# Redesigning a nanobody against a DUF2110 family protein: a mutation-by-mutation review

The target is a DUF2110 family protein from the TACK group of archaea; the sequence shown may be one domain of it.

Target sequence: MDDKLTDQEVRIIVSKCVRKDAAVLDEISEREKVILYADSLDDLRNLLSSSGVKIISEHPLVKGIVVSGEREKILRLILNDIVKEFDLVRSVRGVEHGGGERSC

Starting nanobody (VHH) sequence: QVQLQESGGGLVQAGGSLRLSCAGSGRGLNLLAMAWFRQAPGKEREFVSSINRLNGGAVYRDSVKGRFTIARDNAANAVYLQMNSLKPEDTAVYYCAAELITEDRQYWGQGTQVTVSS

Computed backbone of the complex, before any changes:
């Protein structure tokens, strides 16, 4: 658990991860890339432009932006209402069991 | 370098079905998203459907919801578009597009013609 997060903030962050698993909090670090999703890519881009994180790539097809940066900055972005969901960006792998690979 | 190869286009009667396929190939292929766009003569290219390969989320243009289904095969770096209840207004060249994780670039296939006769 991040010492600077309230219980409510933790619940919000976990709710925005597809897995809804508190372990995601321990996996967010500046060595990891995170994709942030929004309803509007323009609103997300504007949020990120002043956030101090590095924009790695923009993905119009999924309305997401891949970023890297300090853990605290990433967590505050996830708490912002513009960010609707997030995933940790890891190697994408094919999985043969009736669905897609899930990250987070 | 990513290459996308579409297949499955053709001529079909209204009410019929077609299944489009798009396979991606290339060294170090780490696809985040794959999508279908279409372009009718004299019109701008328009979005049809996309799928997020990380979480499986699919998005559809309103006019195809309930008729078209996008599916992925991550092991094959492929995407499929099942098109049911086809209408003449679905007539277009259908293009596959892909985005790689951490690249600010879209890759495009050559297109496959779909013609729906009344």
């Amino acid at each position: 658990m991040d010492d600077k997060l309230t219980d409510q903030e933790v619940r919000i962050i976990v709710s925005k991860c597809v897995r809804k698993d508190a372990a995601v909090l321990d996996e967010i670090s500046e060595r990891e890339k995170v994709i942030l999703y929004a309803d509007s890519l323009d609103d997300l881009r504007n949020l990120l432009s002043s956030s101090g994180v590095k924009i790695i790539s923009e993905h119009p097809l999924v309305k997401g932006i891949v970023v890297s940066g300090e853990r605290e900055k990433i967590l505050r972005l996830i708490l912002n209402d513009i960010v609707k969901e997030f995933d940790l960006v890891r190697s994408v792998r094919g999985v043969e069991h009736g669905g897609g690979e899930r990250s987070c | 370098q990513v290459q996308l190869q579409e297949s499955g286009g053709g001529l079909v009667q209204a009410g019929g079905s077609l299944r489009l396929s798009c396979a991606g190939s290339g060294r170090g292929l780490n696809l985040l998203a794959m999508a279908w766009f279409r372009q009718a003569p004299g019109k701008e290219r328009e979005f049809v459907s996309s799928i997020n390969r990380l979480n499986g989320g699919a998005v559809y243009r309103d006019s195809v919801k309930g008729r078209f289904t996008i599916a992925r095969d991550n092991a094959a770096n492929a995407v499929y578009l099942q098109m049911n209840s086809l209408k003449p207004e679905d007539t277009a060249v259908y293009y596959c597009a892909a985005e790689l994780i951490t690249e600010d670039r879209q890759y495009w296939g050559q297109g496959t013609q779909v013609t729906v006769s009344s």

All structures and binding outcomes below were computed from predicted interfaces; none has been measured.

## Thr102Tyr

The mutation replaced Thr102, in CDR3 of the binder, with tyrosine. Regarding the target, the Thr102Tyr mutant was predicted to be a better binder than the starting design, and it became the running best. Thr102 had packed against the target's Lys33 and Ile56. Tyr102 kept both contacts and added Val89, while the binder's Asn55 gained a hydrogen bond to the target's Asp87. The larger aromatic side chain probably helped by covering more of the target's surface.

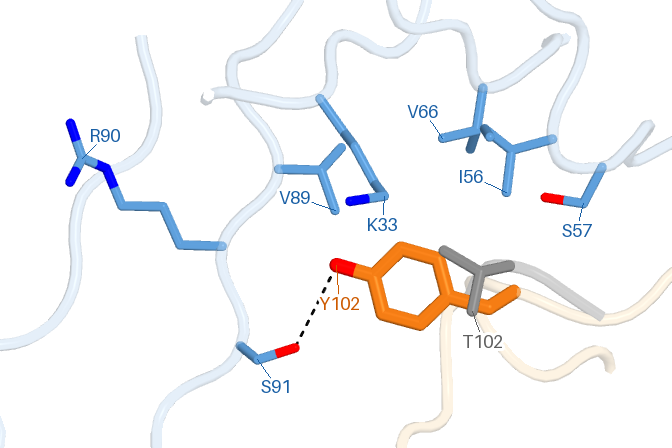
Close-up of Thr102Tyr, with the old side chain in gray, the new one in orange and target residues, including Lys33, Ile56 and Val89, in blue. Each close-up shows one of several predicted models, with close polar atoms joined by dashes; the text follows the consensus of the predictions, so the two can differ.

## Leu54Ser, Ile101Val and Tyr102Gln

This mutant changed Leu54 in CDR2 and two neighbors in CDR3, Ile101 and Tyr102. As a result of Leu54Ser, Ile101Val and Tyr102Gln, affinity toward the target was predicted to be lost, by a large margin, so the running best stayed as it was. Before the change, Leu54 packed on the target's Asp87 and Ser103, Ile101 on Val89, and Tyr102 on Lys33, Ile56 and Val89. The mutant gave no binding pose that could be trusted, so its new contacts cannot be read. All three mutations trimmed or polarized side chains that had been packing, which may have weakened the interface, but the blame cannot be divided among them.

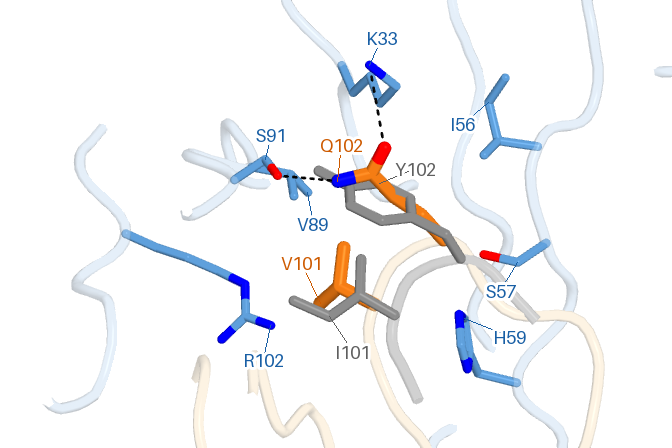
Close-up of Tyr102Gln and Ile101Val, with the target's Lys33, Ile56, Ser57 and Val89 among the residues drawn.

## Asn55Arg, Glu99Met and Ile101Tyr

Here Asn55 in CDR2 became arginine, while Glu99 and Ile101 in CDR3 became methionine and tyrosine. Should Asn55Arg, Glu99Met and Ile101Tyr be adopted, the prediction was that the target would be held far more weakly; the running best was kept. Asn55 had hydrogen-bonded to the target's Asp87. Glu99 had hydrogen-bonded to His59 and to the backbone of Leu61, and Ile101 had packed on Val89. No reliable pose emerged for the mutant. Methionine cannot replace the hydrogen bonds of a carboxylate, which is one likely contributor, though the three mutations were never separated.

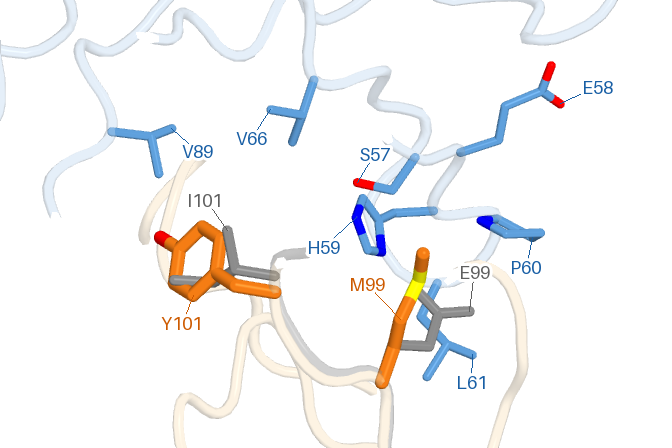
Close-up of Ile101Tyr and Glu99Met, laid onto the earlier design's pose, with the target's Ser57, His59, Leu61 and Val89 among the residues drawn.

## Leu31Ile, Glu103Asp and Asp104Ser

These mutations touched Leu31 in CDR1 and the CDR3 pair Glu103 and Asp104. In the mutant, the bond with the target was predicted to be about as strong as in the running best, which was not replaced. Residue 31 had no lasting contact with the target before or after. Residue 103 only grazed the target near Ser57 and His59 in both forms. Ser104 gave up packing on the target's Ser57 but kept the hydrogen bond to the backbone of Glu58. That retained bond may explain why so little changed, even though Asn55 lost its bond to Asp87.

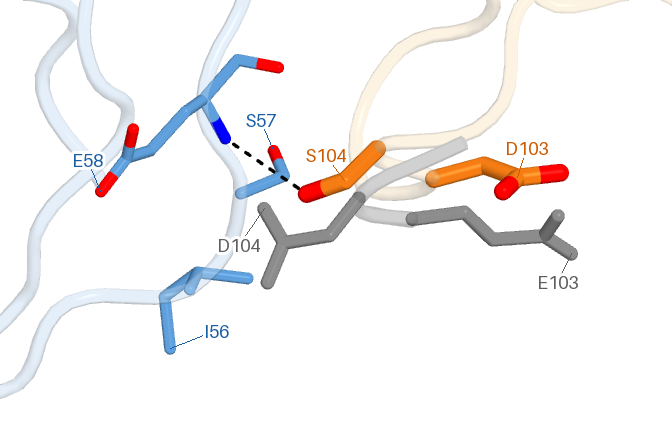
Close-up of Asp104Ser and Glu103Asp, with the target's Ile56, Ser57 and Glu58 drawn.

## Arg53Met, Leu54Phe and Asp104Asn

Two neighbors in CDR2, Arg53 and Leu54, changed together with Asp104 in CDR3. After Arg53Met, Leu54Phe and Asp104Asn, the binder was predicted to hold on to the target more tightly than the running best did, and the triple mutant took over that role. Residue 53 made no steady contact in either form, and Asn104 kept the contacts of Asp104: packing on the target's Ser57 and a hydrogen bond to the backbone of Glu58. The clearest change was at 54. Leucine had packed on Asp87 and Ser103, whereas phenylalanine packed on Ile35, Val89 and Gly98, with a backbone-to-backbone hydrogen bond to Gly100. A large aromatic side chain against hydrophobic residues is a plausible source of the gain, but the mutations were not tested singly.

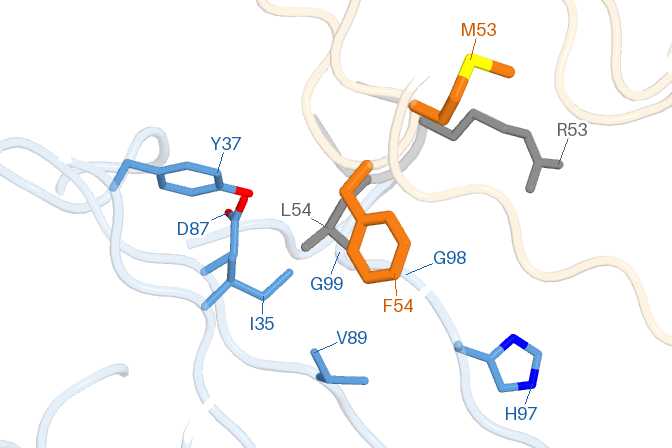
Close-up of Leu54Phe and Arg53Met, with the target's Ile35, Asp87, Val89 and Gly98 among the residues drawn.

## Ser50Ile

Ser50, in CDR2, was replaced by isoleucine. By prediction, the Ser50Ile mutant was annotated as strongly affinity-lowering, and the running best stood. The serine had hydrogen-bonded to the backbone of the target's Leu61. Isoleucine packed on Leu61 and Val62 instead, while the binder's Ala35 lost its packing on Leu61. An aliphatic side chain cannot form the serine's hydrogen bond, and its extra bulk may have disturbed the neighboring contact. More hydrophobic packing evidently did not compensate in the model.

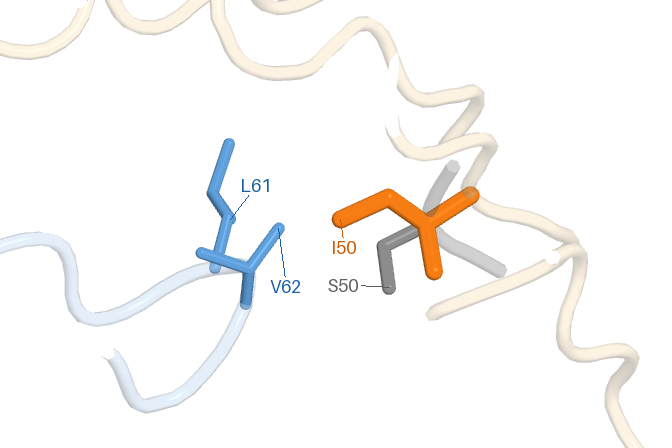
Close-up of Ser50Ile, with the target's Leu61 and Val62 drawn.

## Leu32Phe

Leu32, in CDR1, became phenylalanine. Regarding the target, the Leu32Phe mutant was predicted to be about as good a binder as the running best, and it was not carried forward. Leucine had packed on the target's Ile35, His59 and Val62; phenylalanine kept all three and added Tyr37. In exchange, the binder's Phe54 lost its packing on Ile35, Val89 and Gly98. The larger ring's gain and the loss at Phe54 may roughly have offset each other.

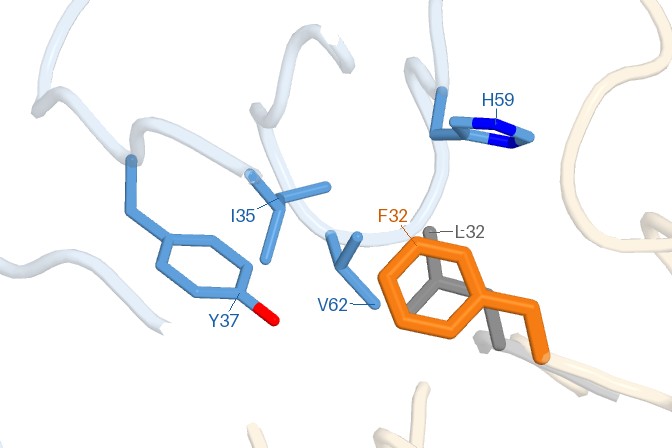
Close-up of Leu32Phe, with the target's Ile35, Tyr37, His59 and Val62 drawn.

## Ala35Tyr, Asn52Asp and Ile101Leu

One mutation fell in each CDR: Ala35 in CDR1, Asn52 in CDR2 and Ile101 in CDR3. As a result of Ala35Tyr, Asn52Asp and Ile101Leu, affinity was predicted to be lost, again by a wide margin, and the running best remained. Ala35 had packed on the target's Leu61. Asn52 had hydrogen-bonded to Tyr37 and packed on Val62, and Ile101 had packed on Val66 and Val89. The mutant's pose was too uncertain to interpret. Tyrosine is far larger than alanine, so crowding near Leu61 is a reasonable suspicion, but nothing here isolates it.

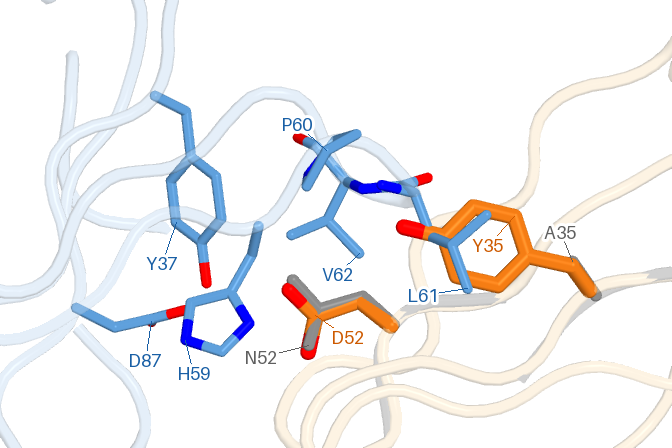
Close-up of Asn52Asp and Ala35Tyr, laid onto the earlier design's pose, with the target's Tyr37, Leu61 and Val62 among the residues drawn.

## Glu103Asp

Glu103, in CDR3, was shortened to aspartate, this time alone. Should Glu103Asp be adopted, the target was expected to be held about equally tightly; the running best was retained. Both side chains only skimmed the target's Ser57, Glu58 and His59. The mutation preserved the negative charge and removed little contact, which fits the flat result. Phe54 also picked up packing on the target's Arg102, with no clear predicted benefit.

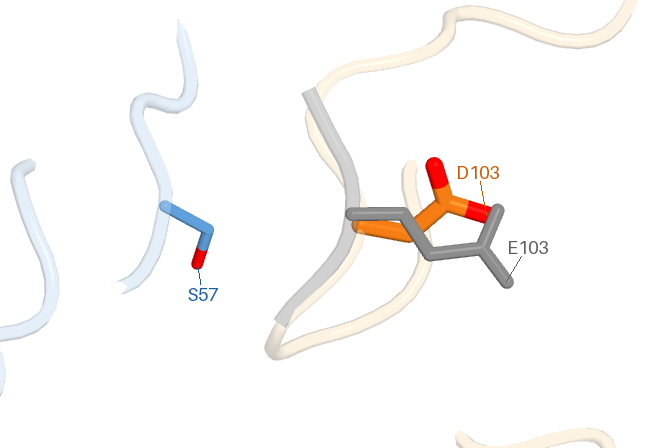
Close-up of Glu103Asp, with the target's Ser57 drawn.

## Leu32Asp, Ile51Leu and Tyr102Ser

This mutant combined Leu32 in CDR1, Ile51 in CDR2 and Tyr102 in CDR3. In it, the bond with the target was predicted to be far weaker than in the running best, which was left in place. Leu32 had packed on the target's Ile35, His59 and Val62, and Ile51 had no steady contact. Tyr102 had packed on Lys33, Ile56, Val66 and Glu96, hydrogen-bonded to Glu96, and made a backbone hydrogen bond to Ser57. The mutant's placement could not be modelled with confidence. A charged aspartate is poorly suited to the hydrophobic surroundings of Leu32, a likely but unisolated cause.

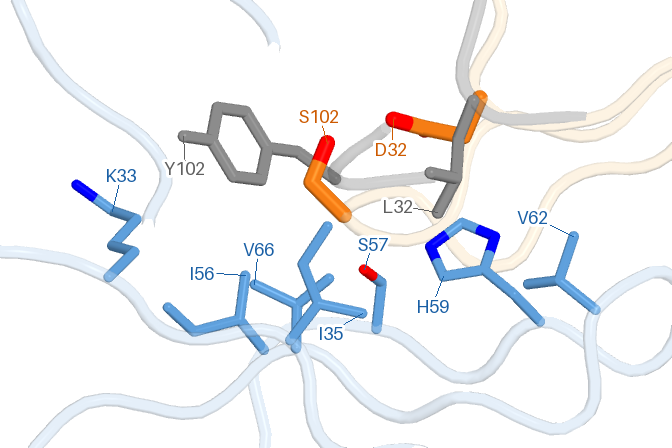
Close-up of Tyr102Ser and Leu32Asp, laid onto the earlier design's pose, with the target's Lys33, Ile35, Ile56 and Val62 among the residues drawn.

## Tyr102Gly

Tyr102, in CDR3, was cut back to glycine. After Tyr102Gly, the binder was predicted to hold on to the target more tightly than the running best did, and this mutant replaced it. The tyrosine's packing on the target's Lys33, Ile56, Val66 and Glu96 disappeared, as did its hydrogen bond to Glu96. Only the backbone hydrogen bond to Ser57 remained. Phe54 gained packing on Asp87, while Ile101 lost Val89. The contact list alone does not explain why losing so much contact should help; removing the bulky ring may have let neighboring residues settle better.

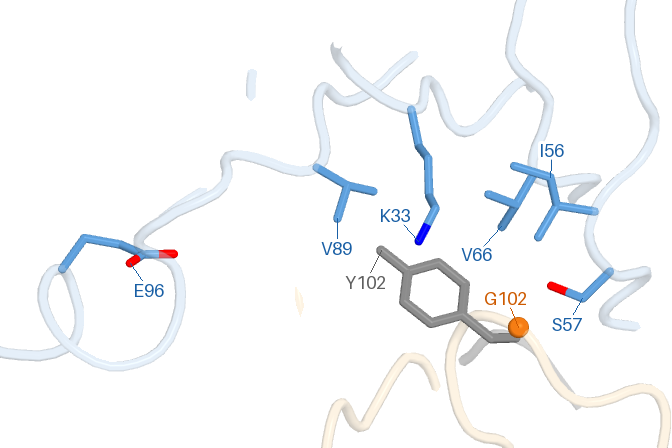
Close-up of Tyr102Gly, with the target's Lys33, Ile56, Ser57 and Glu96 among the residues drawn.

## Phe54Arg, Gly102Ser and Asn104Ser

Phe54 in CDR2 became arginine, and Gly102 and Asn104 in CDR3 both became serine. By prediction, the mutant was annotated as affinity-lowering, and the running best held its place. Phe54 had packed on the target's Ile35, Asp87 and Val89 and shared a backbone-to-backbone hydrogen bond with Ser103. Arg54 formed salt bridges with Asp87 and Glu101 and bonded to the backbone of Leu88. Ser104 kept its bond to the backbone of Glu58 but lost packing on Ser57. The pose shifted, and Asn55 lost its bond to Asp87. The new charge pairs perhaps did not repay the lost hydrophobic packing, though the three mutations came together.

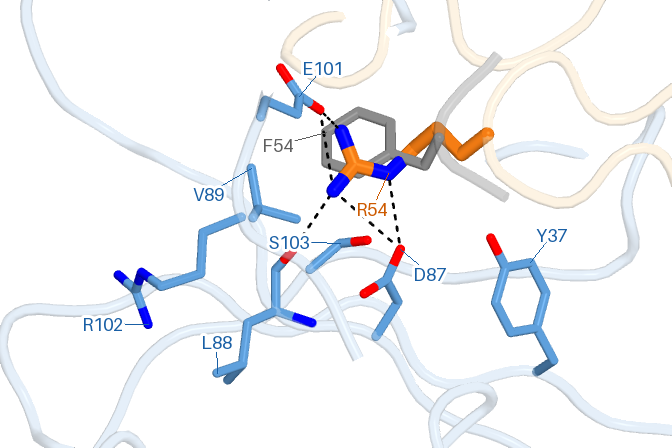
Close-up of Phe54Arg, with the target's Asp87, Leu88, Glu101 and Ser103 among the residues drawn.

## Asn104Gly

Asn104, in CDR3, was changed to glycine on its own. Regarding the target, the Asn104Gly mutant was predicted to be a worse binder than the running best, which was kept. Asparagine had packed on the target's Ser57 and hydrogen-bonded to the backbone of Glu58; glycine kept no steady contact. With no side chain to make that bond, the loss has a simple likely explanation. Phe54 also lost its backbone bond with Ser103.

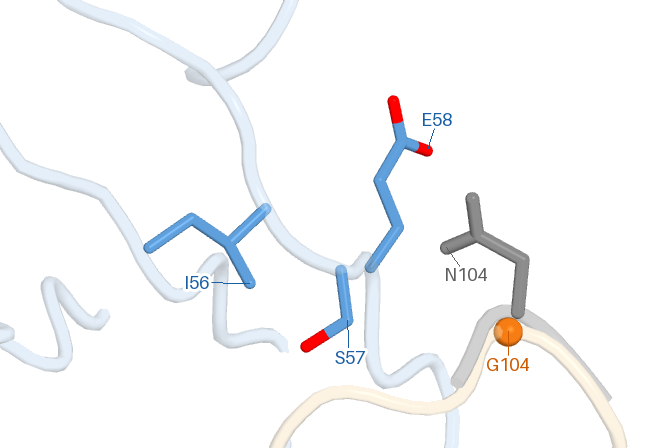
Close-up of Asn104Gly, with the target's Ile56, Ser57 and Glu58 drawn.

## Leu32Tyr

Leu32, in CDR1, was replaced by tyrosine. As a result of Leu32Tyr, affinity was predicted to be lost, and heavily; the running best did not change. Tyrosine kept leucine's packing on the target's Ile35, His59 and Val62, and added Tyr37 and Val92 plus a hydrogen bond to Tyr37. Yet the pose shifted, and Phe54 lost Ile35, Val89 and its backbone bond with Ser103. The bulkier residue may have won local contacts at the expense of the wider fit.

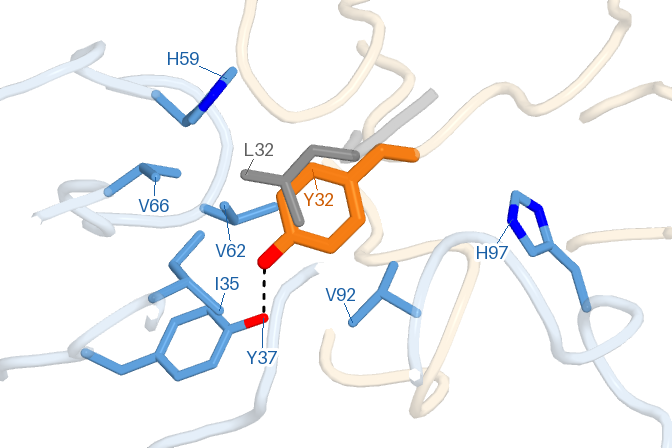
Close-up of Leu32Tyr, with the target's Ile35, Tyr37, Val62 and Val92 among the residues drawn.

## Asn30Lys, Leu32Phe and Ile101Met

Asn30 and Leu32 in CDR1 changed alongside Ile101 in CDR3. Should Asn30Lys, Leu32Phe and Ile101Met be adopted, the target was predicted to be held far more weakly, so the running best carried on. Lys30 merely brushed the target's Arg93, where Asn30 had brushed Val89. Phe32 added Tyr37 to leucine's contacts, and Met101 exchanged Val66 for Val89 and Val92 while keeping Ile35. The pose shifted, and Phe54 again lost Ile35, Val89 and the bond with Ser103. Lysine near arginine is unfavorable by charge, but its share of the loss is unknown.

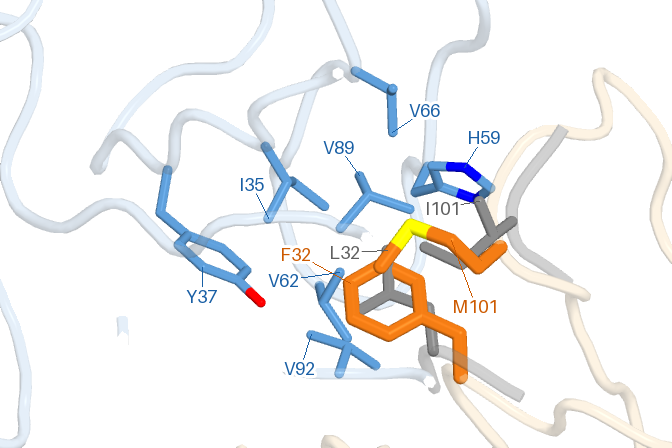
Close-up of Leu32Phe and Ile101Met, with the target's Ile35, Tyr37, Val66 and Val92 among the residues drawn.

## Phe54Arg, Asn104Ser and Arg105Glu

Phe54 in CDR2 again became arginine, with Asn104 and Arg105 in CDR3 becoming serine and glutamate. In this mutant, the bond with the target was predicted to be weaker than in the running best, which survived. Arg54 made a salt bridge with the target's Asp87 and bonded to the backbone of Leu88, but phenylalanine's packing was gone. Ser104 no longer held the backbone of Glu58, and residue 105 had no steady contact in either form. Lost hydrophobic packing at 54 and the lost bond at 104 could both have contributed.

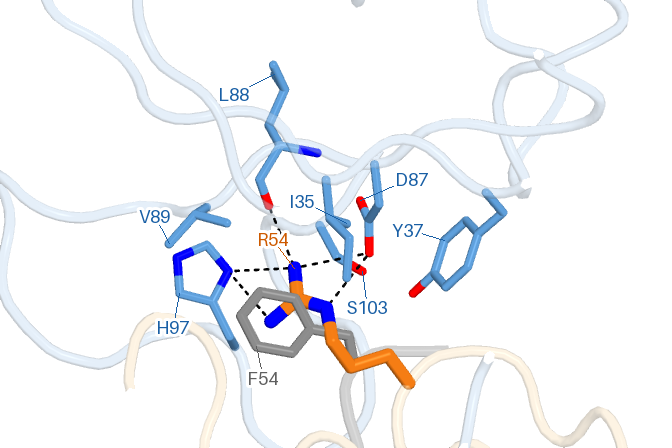
Close-up of Phe54Arg, with the target's Ile35, Asp87, Leu88 and Val89 among the residues drawn.

## Leu32Phe, with Gly102 in place

The single Leu32Phe mutation was made again, now in a binder carrying Gly102 instead of Tyr102. After Leu32Phe, the binder was predicted to hold on to the target far more loosely than the running best did, and the running best was unchanged. Phenylalanine added the target's Tyr37 and Val92 to leucine's contacts. The pose shifted, however, and Phe54 lost Ile35, Val89 and its backbone bond with Ser103. Phenylalanine's size may again have been the problem; why it was tolerated beside Tyr102 is not settled by the contacts.

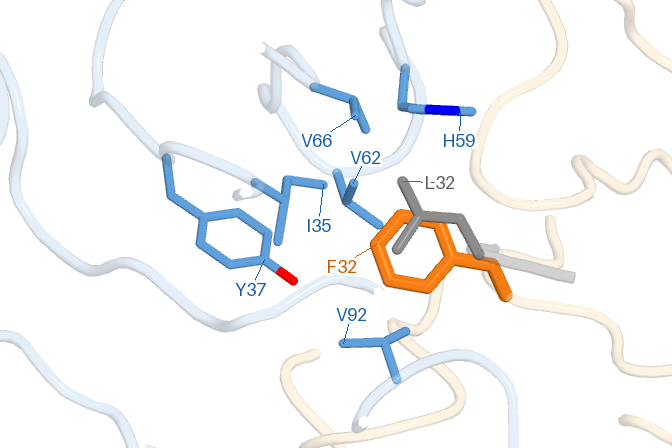
Close-up of Leu32Phe in the Gly102 background, with the target's Ile35, Tyr37, Val62 and Val92 among the residues drawn.

## Asn30Gly

Asn30, in CDR1, became glycine. By prediction, the Asn30Gly mutant was annotated as affinity-preserving, and it was not carried forward. Asparagine had only brushed the target's Val89, and glycine only brushed Glu96. Phe54 added packing on His97. With so little contact at stake, a small effect is unsurprising.

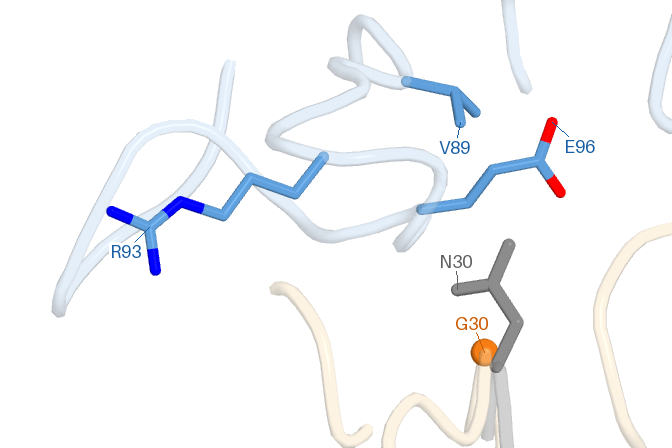
Close-up of Asn30Gly, with the target's Val89, Arg93 and Glu96 drawn.

## The final design

The overall best was the Tyr102Gly mutant. Relative to the start, it carried Arg53Met, Leu54Phe, Thr102Gly and Asp104Asn, and it was predicted to bind far better.

Final binder sequence: QVQLQESGGGLVQAGGSLRLSCAGSGRGLNLLAMAWFRQAPGKEREFVSSINMFNGGAVYRDSVKGRFTIARDNAANAVYLQMNSLKPEDTAVYYCAAELIGENRQYWGQGTQVTVSS

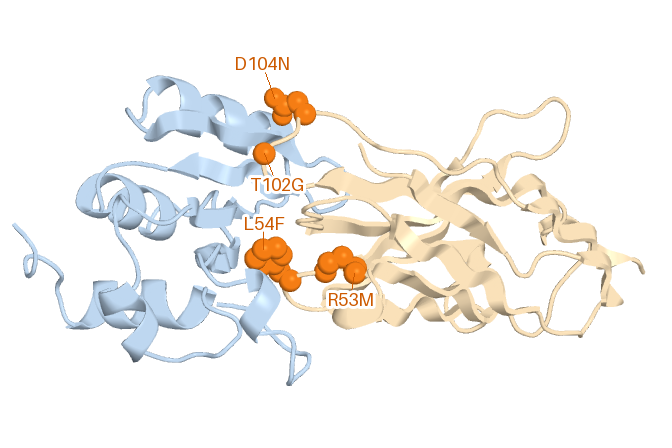
The whole final complex, with the target in pale blue, the binder in pale orange and the side chains that differ from the start shown as orange spheres.

## What this target wants from a binder

The predictions favor a hydrophobic center framed by a few well-placed hydrogen bonds. At 32, they favor leucine against the target's Ile35, His59 and Val62. Phenylalanine was neutral beside Tyr102 but costly beside Gly102, where tyrosine was costly too. Ala33, Ala35 and Phe37 cover Leu61; only Ala35 was varied, within a failed combination, so keeping it small is a cautious choice.

At 54, a large aromatic residue facing Ile35 and Val89 looks best. Arginine found acidic partners, yet both mutants carrying it were predicted to be worse, always with other mutations present. At 104, a side chain that can hydrogen-bond to the backbone of Glu58 is favored: glycine alone was worse, while serine's effect remains tangled with its companions. Ser50 should not become isoleucine, although that test predates Gly102, and the serine's bond to Leu61 is absent from the final model.

Asn52, Asn55 and Glu99 supply polar contacts to Tyr37, Asp87, and His59 with Leu61, respectively. Preserving them is prudent, since their replacements appeared only in failed combinations. The same holds for Ile101, which packs on Ile35 and Val66. Position 102 depends on its surroundings: tyrosine improved on threonine early, and glycine improved on tyrosine later. Positions 30 and 103 offer little leverage, as Asn30Gly and Glu103Asp alone changed almost nothing.

Above all, the predictions advise against judging a mutation by its own new contacts. Larger residues at 32 gained contacts and still lost ground when the rest of the interface moved.